Client: The surface this antibody Fv covers is a patch of strands and loops on a Streptococcus DUF4314 domain-containing protein.

The target sequence is: MNYKIKNEIKKKYPIGSIIKLIKMDDPYAPPIGTIGKIVDIDDIGSLLIRWENGSSLRVTAYDDKIEIVKSF

The starting antibody is: VH: QVQLVQSGAEVKKPGASVKVSCKAFGYDILLFNMHWVRQAPGQGLEWVGWIQFHGGTTNYAQKFQGRVTMTRDTSISTAYMELSRLRSDDTAVYYCARLTLYPPDPESNTYWGQGTMVTVSS VL: DIQMTQSPSSVSASVGDRVTIACRASQSITDDLNWYQQRPGKAPQLLIYAATSLQSGVPSRFSGSGSGTDFTLTINSLQPEDFATYYCQQHDSDPWTFGGGTKLEIK

How should I read the replacements?

Consultant: H: and L: mark the antibody's heavy and light chains, each numbered sequentially, and unprefixed residues are the target's. Every structure and binding effect here is computed, not measured. Each round is compared with the parent sequence, the best design so far.

Client: What does H:p.His54Gln do in CDR-H2?

Consultant: It is expected to enhance affinity. Histidine only rests against Pro31, while glutamine keeps that contact and adds hydrogen bonds to Asn53 and the Ala29 backbone. Its flexible amide seems to suit the polar groups on these loops, and it joins the parent sequence.

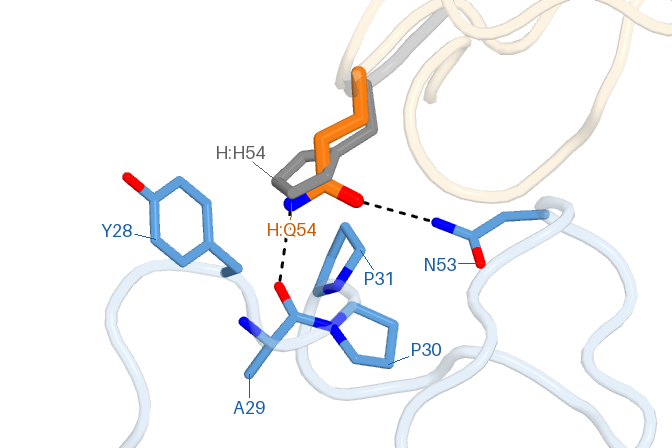
H:p.His54Gln is shown near Ala29, Pro31 and Asn53, with the old side chain gray, the new one orange and target residues blue. In every panel, a dashed line is a polar contact in that particular model; the discussion ignores those that don't recur across predictions.

Client: And H:p.Leu30Tyr in CDR-H1 with H:p.Gln54Leu?

Consultant: That pair is expected to reduce affinity. H:Tyr30 preserves the backbone hydrogen bond to Asn53. H:Leu54 still touches Pro31 but cannot make glutamine's hydrogen bonds, a plausible cause, though neither replacement is isolated.

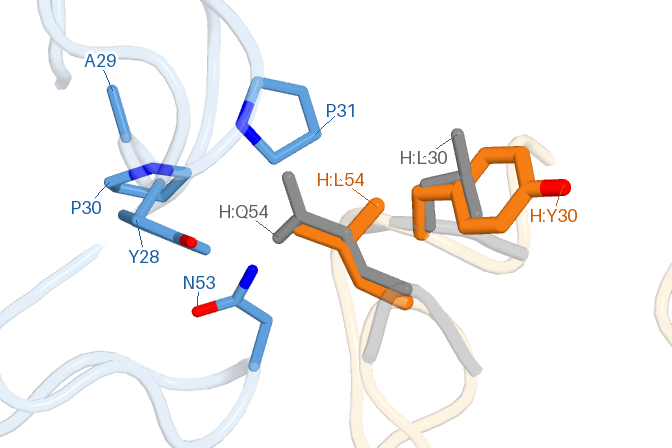
H:p.Gln54Leu and H:p.Leu30Tyr appear with Ala29, Pro31 and Asn53.

Client: What about H:p.Pro103Ile in CDR-H3 with L:p.Trp96Leu in CDR-L3?

Consultant: Together they are expected to enhance affinity greatly, and both are carried forward. H:Pro103 has no lasting contact, whereas the H:Ile103 backbone hydrogen-bonds to Lys70. Either residue at L:96 only grazes Arg50. Elsewhere, H:Tyr102 gains packing against Ile35 and Glu52, and L:Thr30 bonds to Lys37, although L:Asp92 loses its backbone bond to Arg50. Removing proline may let the loop settle differently, but the credit belongs to the pair.

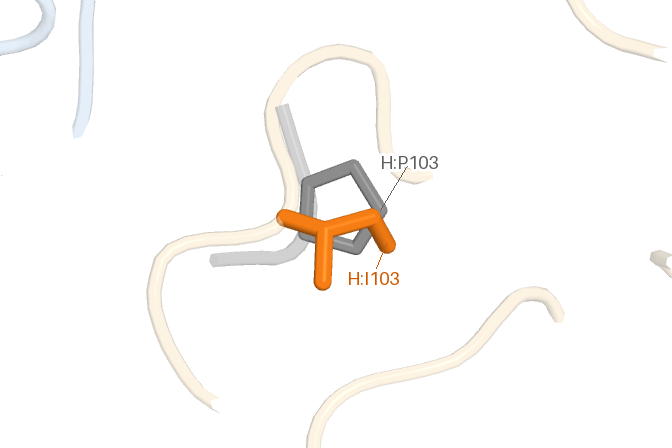
H:p.Pro103Ile is shown with no target residue near enough to draw.

Client: How does H:p.Tyr102Leu fare in CDR-H3?

Consultant: Reduced affinity is expected. Tyrosine lies across Ile18, Ile35, Gly36, Lys37, Arg50 and Glu52. Leucine keeps most of this but misses Arg50, and the bond from L:Thr30 to Lys37 disappears. A broad aromatic ring probably covers these strands better than a smaller, branched side chain.

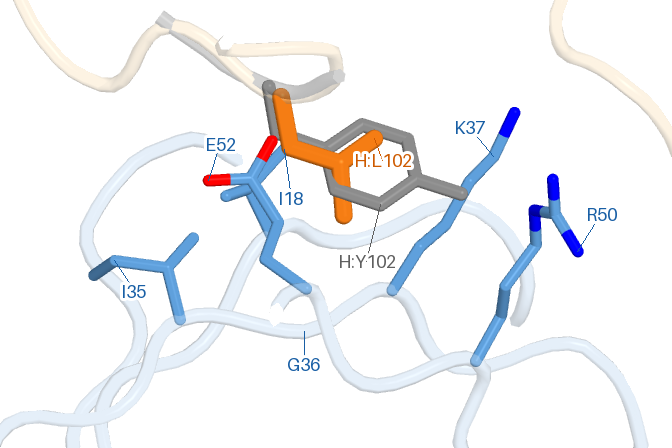
H:p.Tyr102Leu is drawn among Ile18, Ile35, Lys37, Arg50 and Glu52.

Client: Suppose we combine H:p.Leu30Ile with L:p.Asp94Ala in CDR-L3?

Consultant: This is expected to reduce affinity sharply. H:Ile30 trades the backbone bond to Asn53 for contact with Pro31, and alanine removes the salt bridge from L:Asp94 to Arg50. That arginine finds L:Asp32 and L:Asp92 instead, while losing L:His91. Either replacement could contribute.

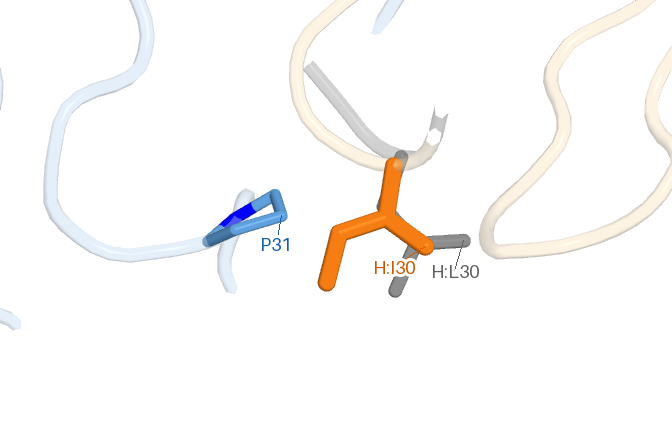
H:p.Leu30Ile appears beside Pro31.

Client: And L:p.Asp94Phe alone?

Consultant: It is expected to reduce affinity. Phenylalanine makes no stable contact in place of the salt bridge, and Arg50 changes partners in the same way. This suggests that a negative charge at L:94 matters and that neighbouring aspartates cannot fully substitute.

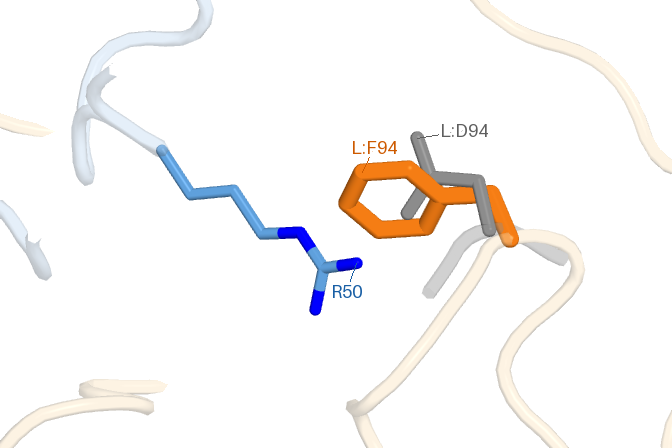
L:p.Asp94Phe is shown with Arg50.

Client: What happens with L:p.Tyr49Trp in the framework?

Consultant: Predicted affinity is essentially unchanged. Tyrosine only brushes Lys70, and tryptophan finds no steady partner, so little seems at stake. The parent sequence keeps tyrosine.

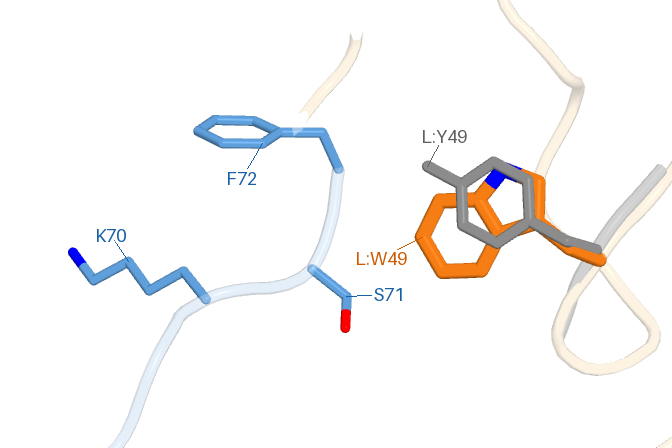
L:p.Tyr49Trp is drawn near Lys70, Ser71 and Phe72.

Client: How about H:p.Leu101His with H:p.Pro104Val, both in CDR-H3?

Consultant: This round is expected to enhance affinity, and both enter the parent sequence. Histidine, like leucine, lies against Glu52 and bonds to it through the backbone. Valine retains proline's contact with Ile35 and also reaches Val69. Wider hydrophobic coverage may help, though the two effects cannot be separated.

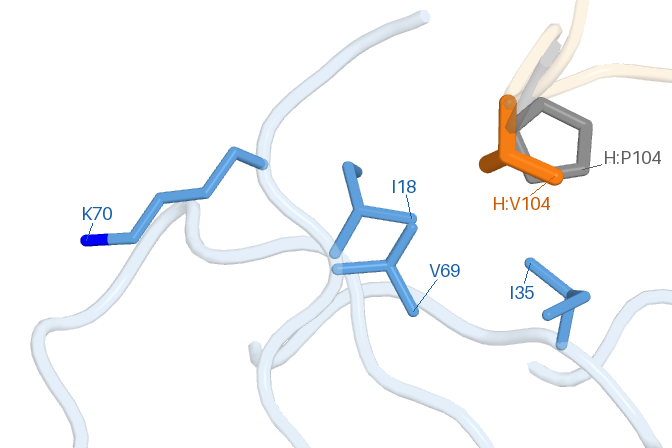
H:p.Pro104Val appears with Ile18, Ile35, Val69 and Lys70.

Client: What follows from H:p.Leu99Tyr and H:p.His101Arg in that loop?

Consultant: They are expected to reduce affinity. H:99 remains at the fringe of Glu52. H:Arg101 keeps the backbone bond to Glu52 but brings positive charge close to Arg50, which may repel it. The backbone bond between H:Asn33 and Glu52 also goes, as does packing on Gly54.

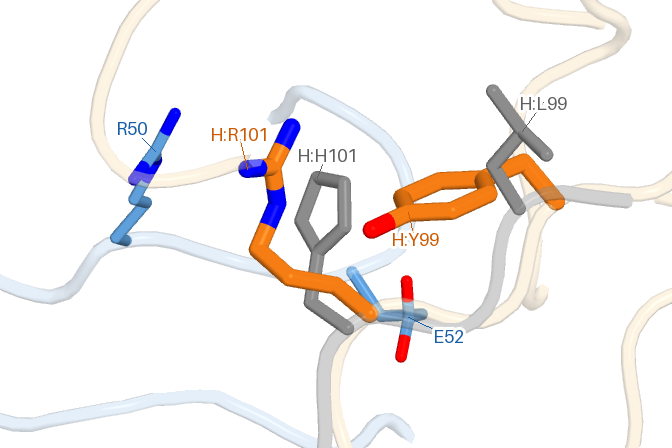
H:p.His101Arg and H:p.Leu99Tyr are shown near Arg50 and Glu52.

Client: And H:p.Tyr102Leu with H:p.Val104Trp?

Consultant: A large reduction in affinity is expected. Leucine gives up Gly36, Lys37 and the backbone bond to Glu52, while tryptophan loses valine's hold on Ile35 and Val69. H:His101 also lets go of Glu52. Tryptophan may be too bulky here, compounding the loss of tyrosine.

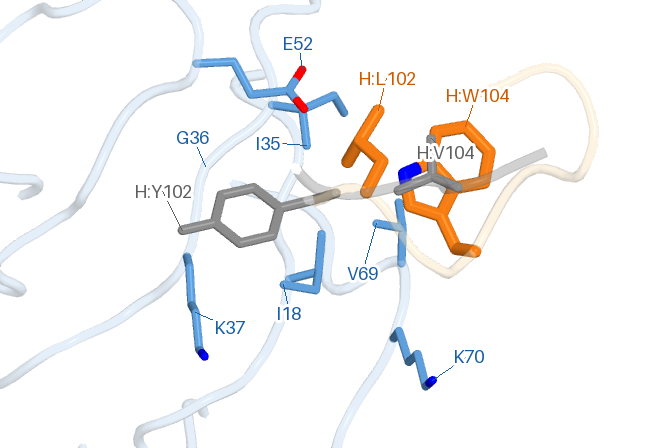
H:p.Tyr102Leu and H:p.Val104Trp appear among Ile18, Ile35, Lys37, Glu52 and Val69.

Client: What does H:p.Asp105Gly do, further along CDR-H3?

Consultant: Affinity is expected to stay about level, so the parent sequence stands. Aspartate scarcely reaches Phe72, and glycine has no persistent contact, consistent with a peripheral position.

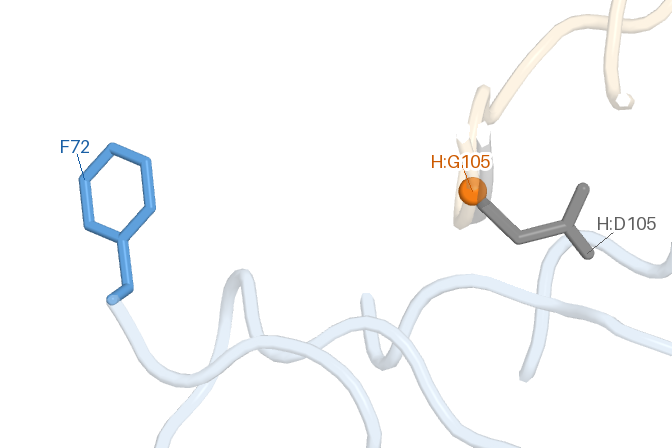
H:p.Asp105Gly is drawn beside Phe72.

Client: Consider H:p.Asn33Leu in CDR-H1 with H:p.Tyr102Ala.

Consultant: These are expected to reduce affinity substantially. H:Leu33 keeps asparagine's contacts with Glu52 and Asn53 and adds Gly54. Alanine retains the backbone bond to Glu52, but of tyrosine's broad packing only Ile18 remains. That lost coverage is a likely contributor, and H:Leu30 also loses its bond to Asn53.

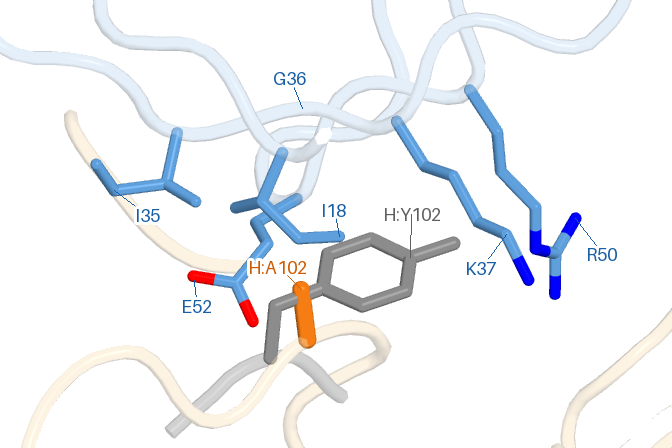
H:p.Tyr102Ala is shown with Ile18, Ile35, Gly36, Lys37 and Glu52.

Client: What about H:p.Asn33Lys with H:p.His101Lys?

Consultant: The expectation is reduced affinity. Both lysines preserve the earlier contacts, and H:Lys33 adds Gly54, so the local picture does not explain it. Further out, H:Trp50 loses Gly54, L:Thr30 loses Lys37, and Arg50 rearranges its light-chain contacts. Added positive charge may disturb that network.

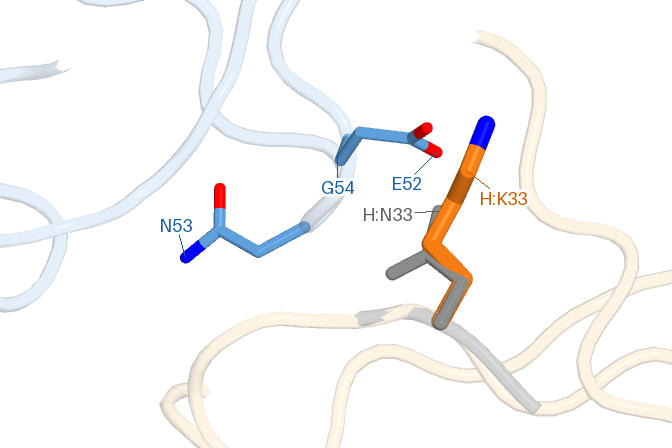
H:p.Asn33Lys appears alongside Glu52, Asn53 and Gly54.

Client: And H:p.Phe32Tyr in CDR-H1?

Consultant: No appreciable change in affinity is predicted. Either ring rests against Glu52, and the hydroxyl adds no evident interaction. Phenylalanine stays.

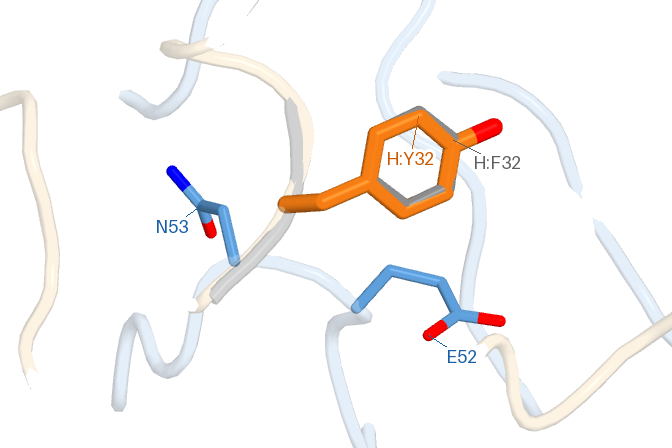
H:p.Phe32Tyr is drawn with Glu52 and Asn53.

Client: How does H:p.Tyr102Arg fare?

Consultant: It is expected to reduce affinity severely. The antibody cannot be placed reliably on the target, so its new contacts are unknown. Plausibly, a positive side chain is poorly suited to tyrosine's spot over Ile18 and Ile35, beside Lys37.

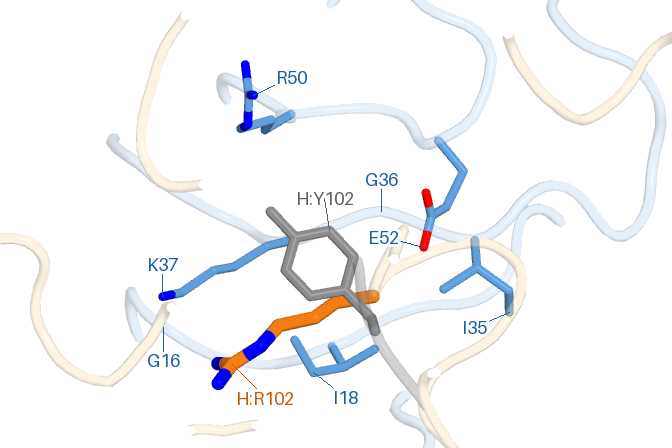
H:p.Tyr102Arg is overlaid on the earlier design's pose near Ile18, Ile35 and Lys37.

Client: What of H:p.Tyr102Gln with L:p.Asp94Gln?

Consultant: Greatly reduced affinity is expected, again without a trustworthy binding arrangement. The pair removes both the ring covering the strands and the charge pairing with Arg50, and neutral amides presumably replace neither.

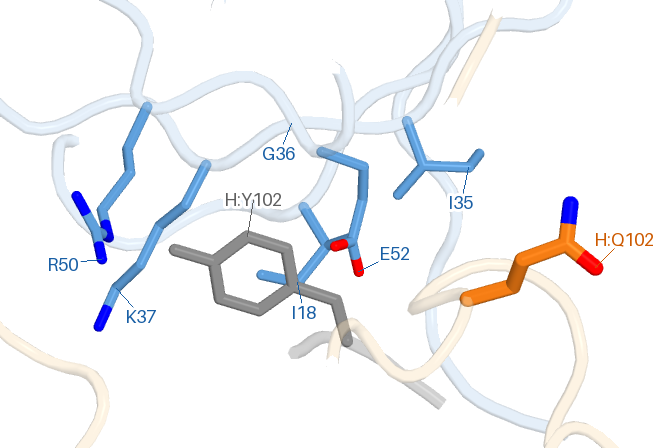
H:p.Tyr102Gln is superimposed on the earlier design's pose with Ile18, Ile35, Lys37 and Arg50.

Client: And H:p.His101Thr with H:p.Tyr102Ile?

Consultant: This combination is expected to reduce affinity markedly. Threonine keeps the backbone bond to Glu52 but loses the packing, while isoleucine touches the same residues as tyrosine. H:Val104 loses Val69, and L:Thr30 loses Lys37. These changes only partly explain so large a drop, but touching the same residues need not mean fitting them equally well.

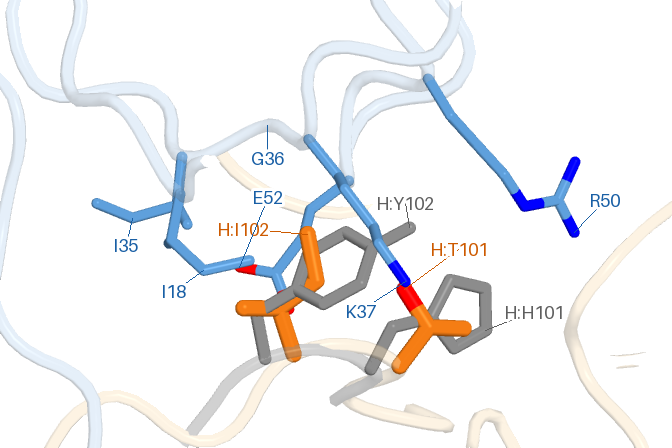
H:p.Tyr102Ile and H:p.His101Thr appear with Ile18, Ile35, Lys37, Arg50 and Glu52.

Client: What does H:p.Pro106Met do in CDR-H3?

Consultant: Expected affinity remains about the same, and proline is retained. Methionine drops the contact with Phe72, and H:Val104 slips off Ile35. The contacts do not show why those losses are tolerated.

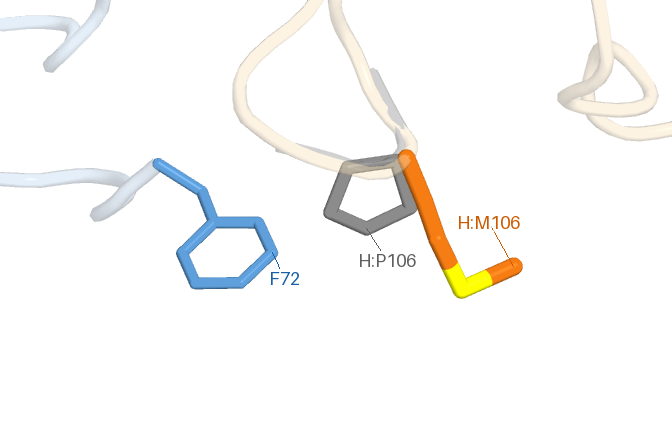
H:p.Pro106Met is shown near Phe72.

Client: Which design comes out best overall?

Consultant: The one carrying H:p.His54Gln, H:p.Leu101His, H:p.Pro103Ile, H:p.Pro104Val and L:p.Trp96Leu. Together these are expected to enhance affinity greatly over the start, and the interface is modelled with confidence.

Its sequence is: VH: QVQLVQSGAEVKKPGASVKVSCKAFGYDILLFNMHWVRQAPGQGLEWVGWIQFQGGTTNYAQKFQGRVTMTRDTSISTAYMELSRLRSDDTAVYYCARLTHYIVDPESNTYWGQGTMVTVSS VL: DIQMTQSPSSVSASVGDRVTIACRASQSITDDLNWYQQRPGKAPQLLIYAATSLQSGVPSRFSGSGSGTDFTLTINSLQPEDFATYYCQQHDSDPLTFGGGTKLEIK

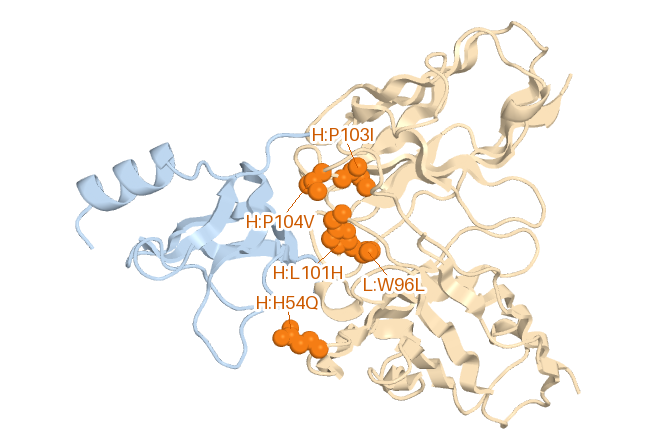
The whole complex shows the target in pale blue and the antibody in pale orange, with side chains that differ from the start as orange spheres.

Client: So what does this target want from a binder?

Consultant: The predictions favor tyrosine at H:102, spread over Ile18, Ile35, Gly36, Lys37 and Glu52. Every variant replacing it fares worse. They also favor a hydrogen-bonding glutamine at H:54 and an aspartate at L:94 facing Arg50, while L:Asp31 and L:Asp32 pair with Lys37. Backbone bonds from CDR-H1 and CDR-H3 hold the Glu52 and Asn53 loop.

Two further preferences are supported only as pairs: H:Ile103 with L:Leu96, and H:His101 with a compact, hydrophobic H:Val104. The predictions argue against losing the H:102 ring or the L:94 charge and, less certainly because the replacements come in pairs, against lysine or arginine at H:101 and great bulk at H:104. H:32, H:105, H:106 and L:49 tolerate the replacements tried, with no expected gain.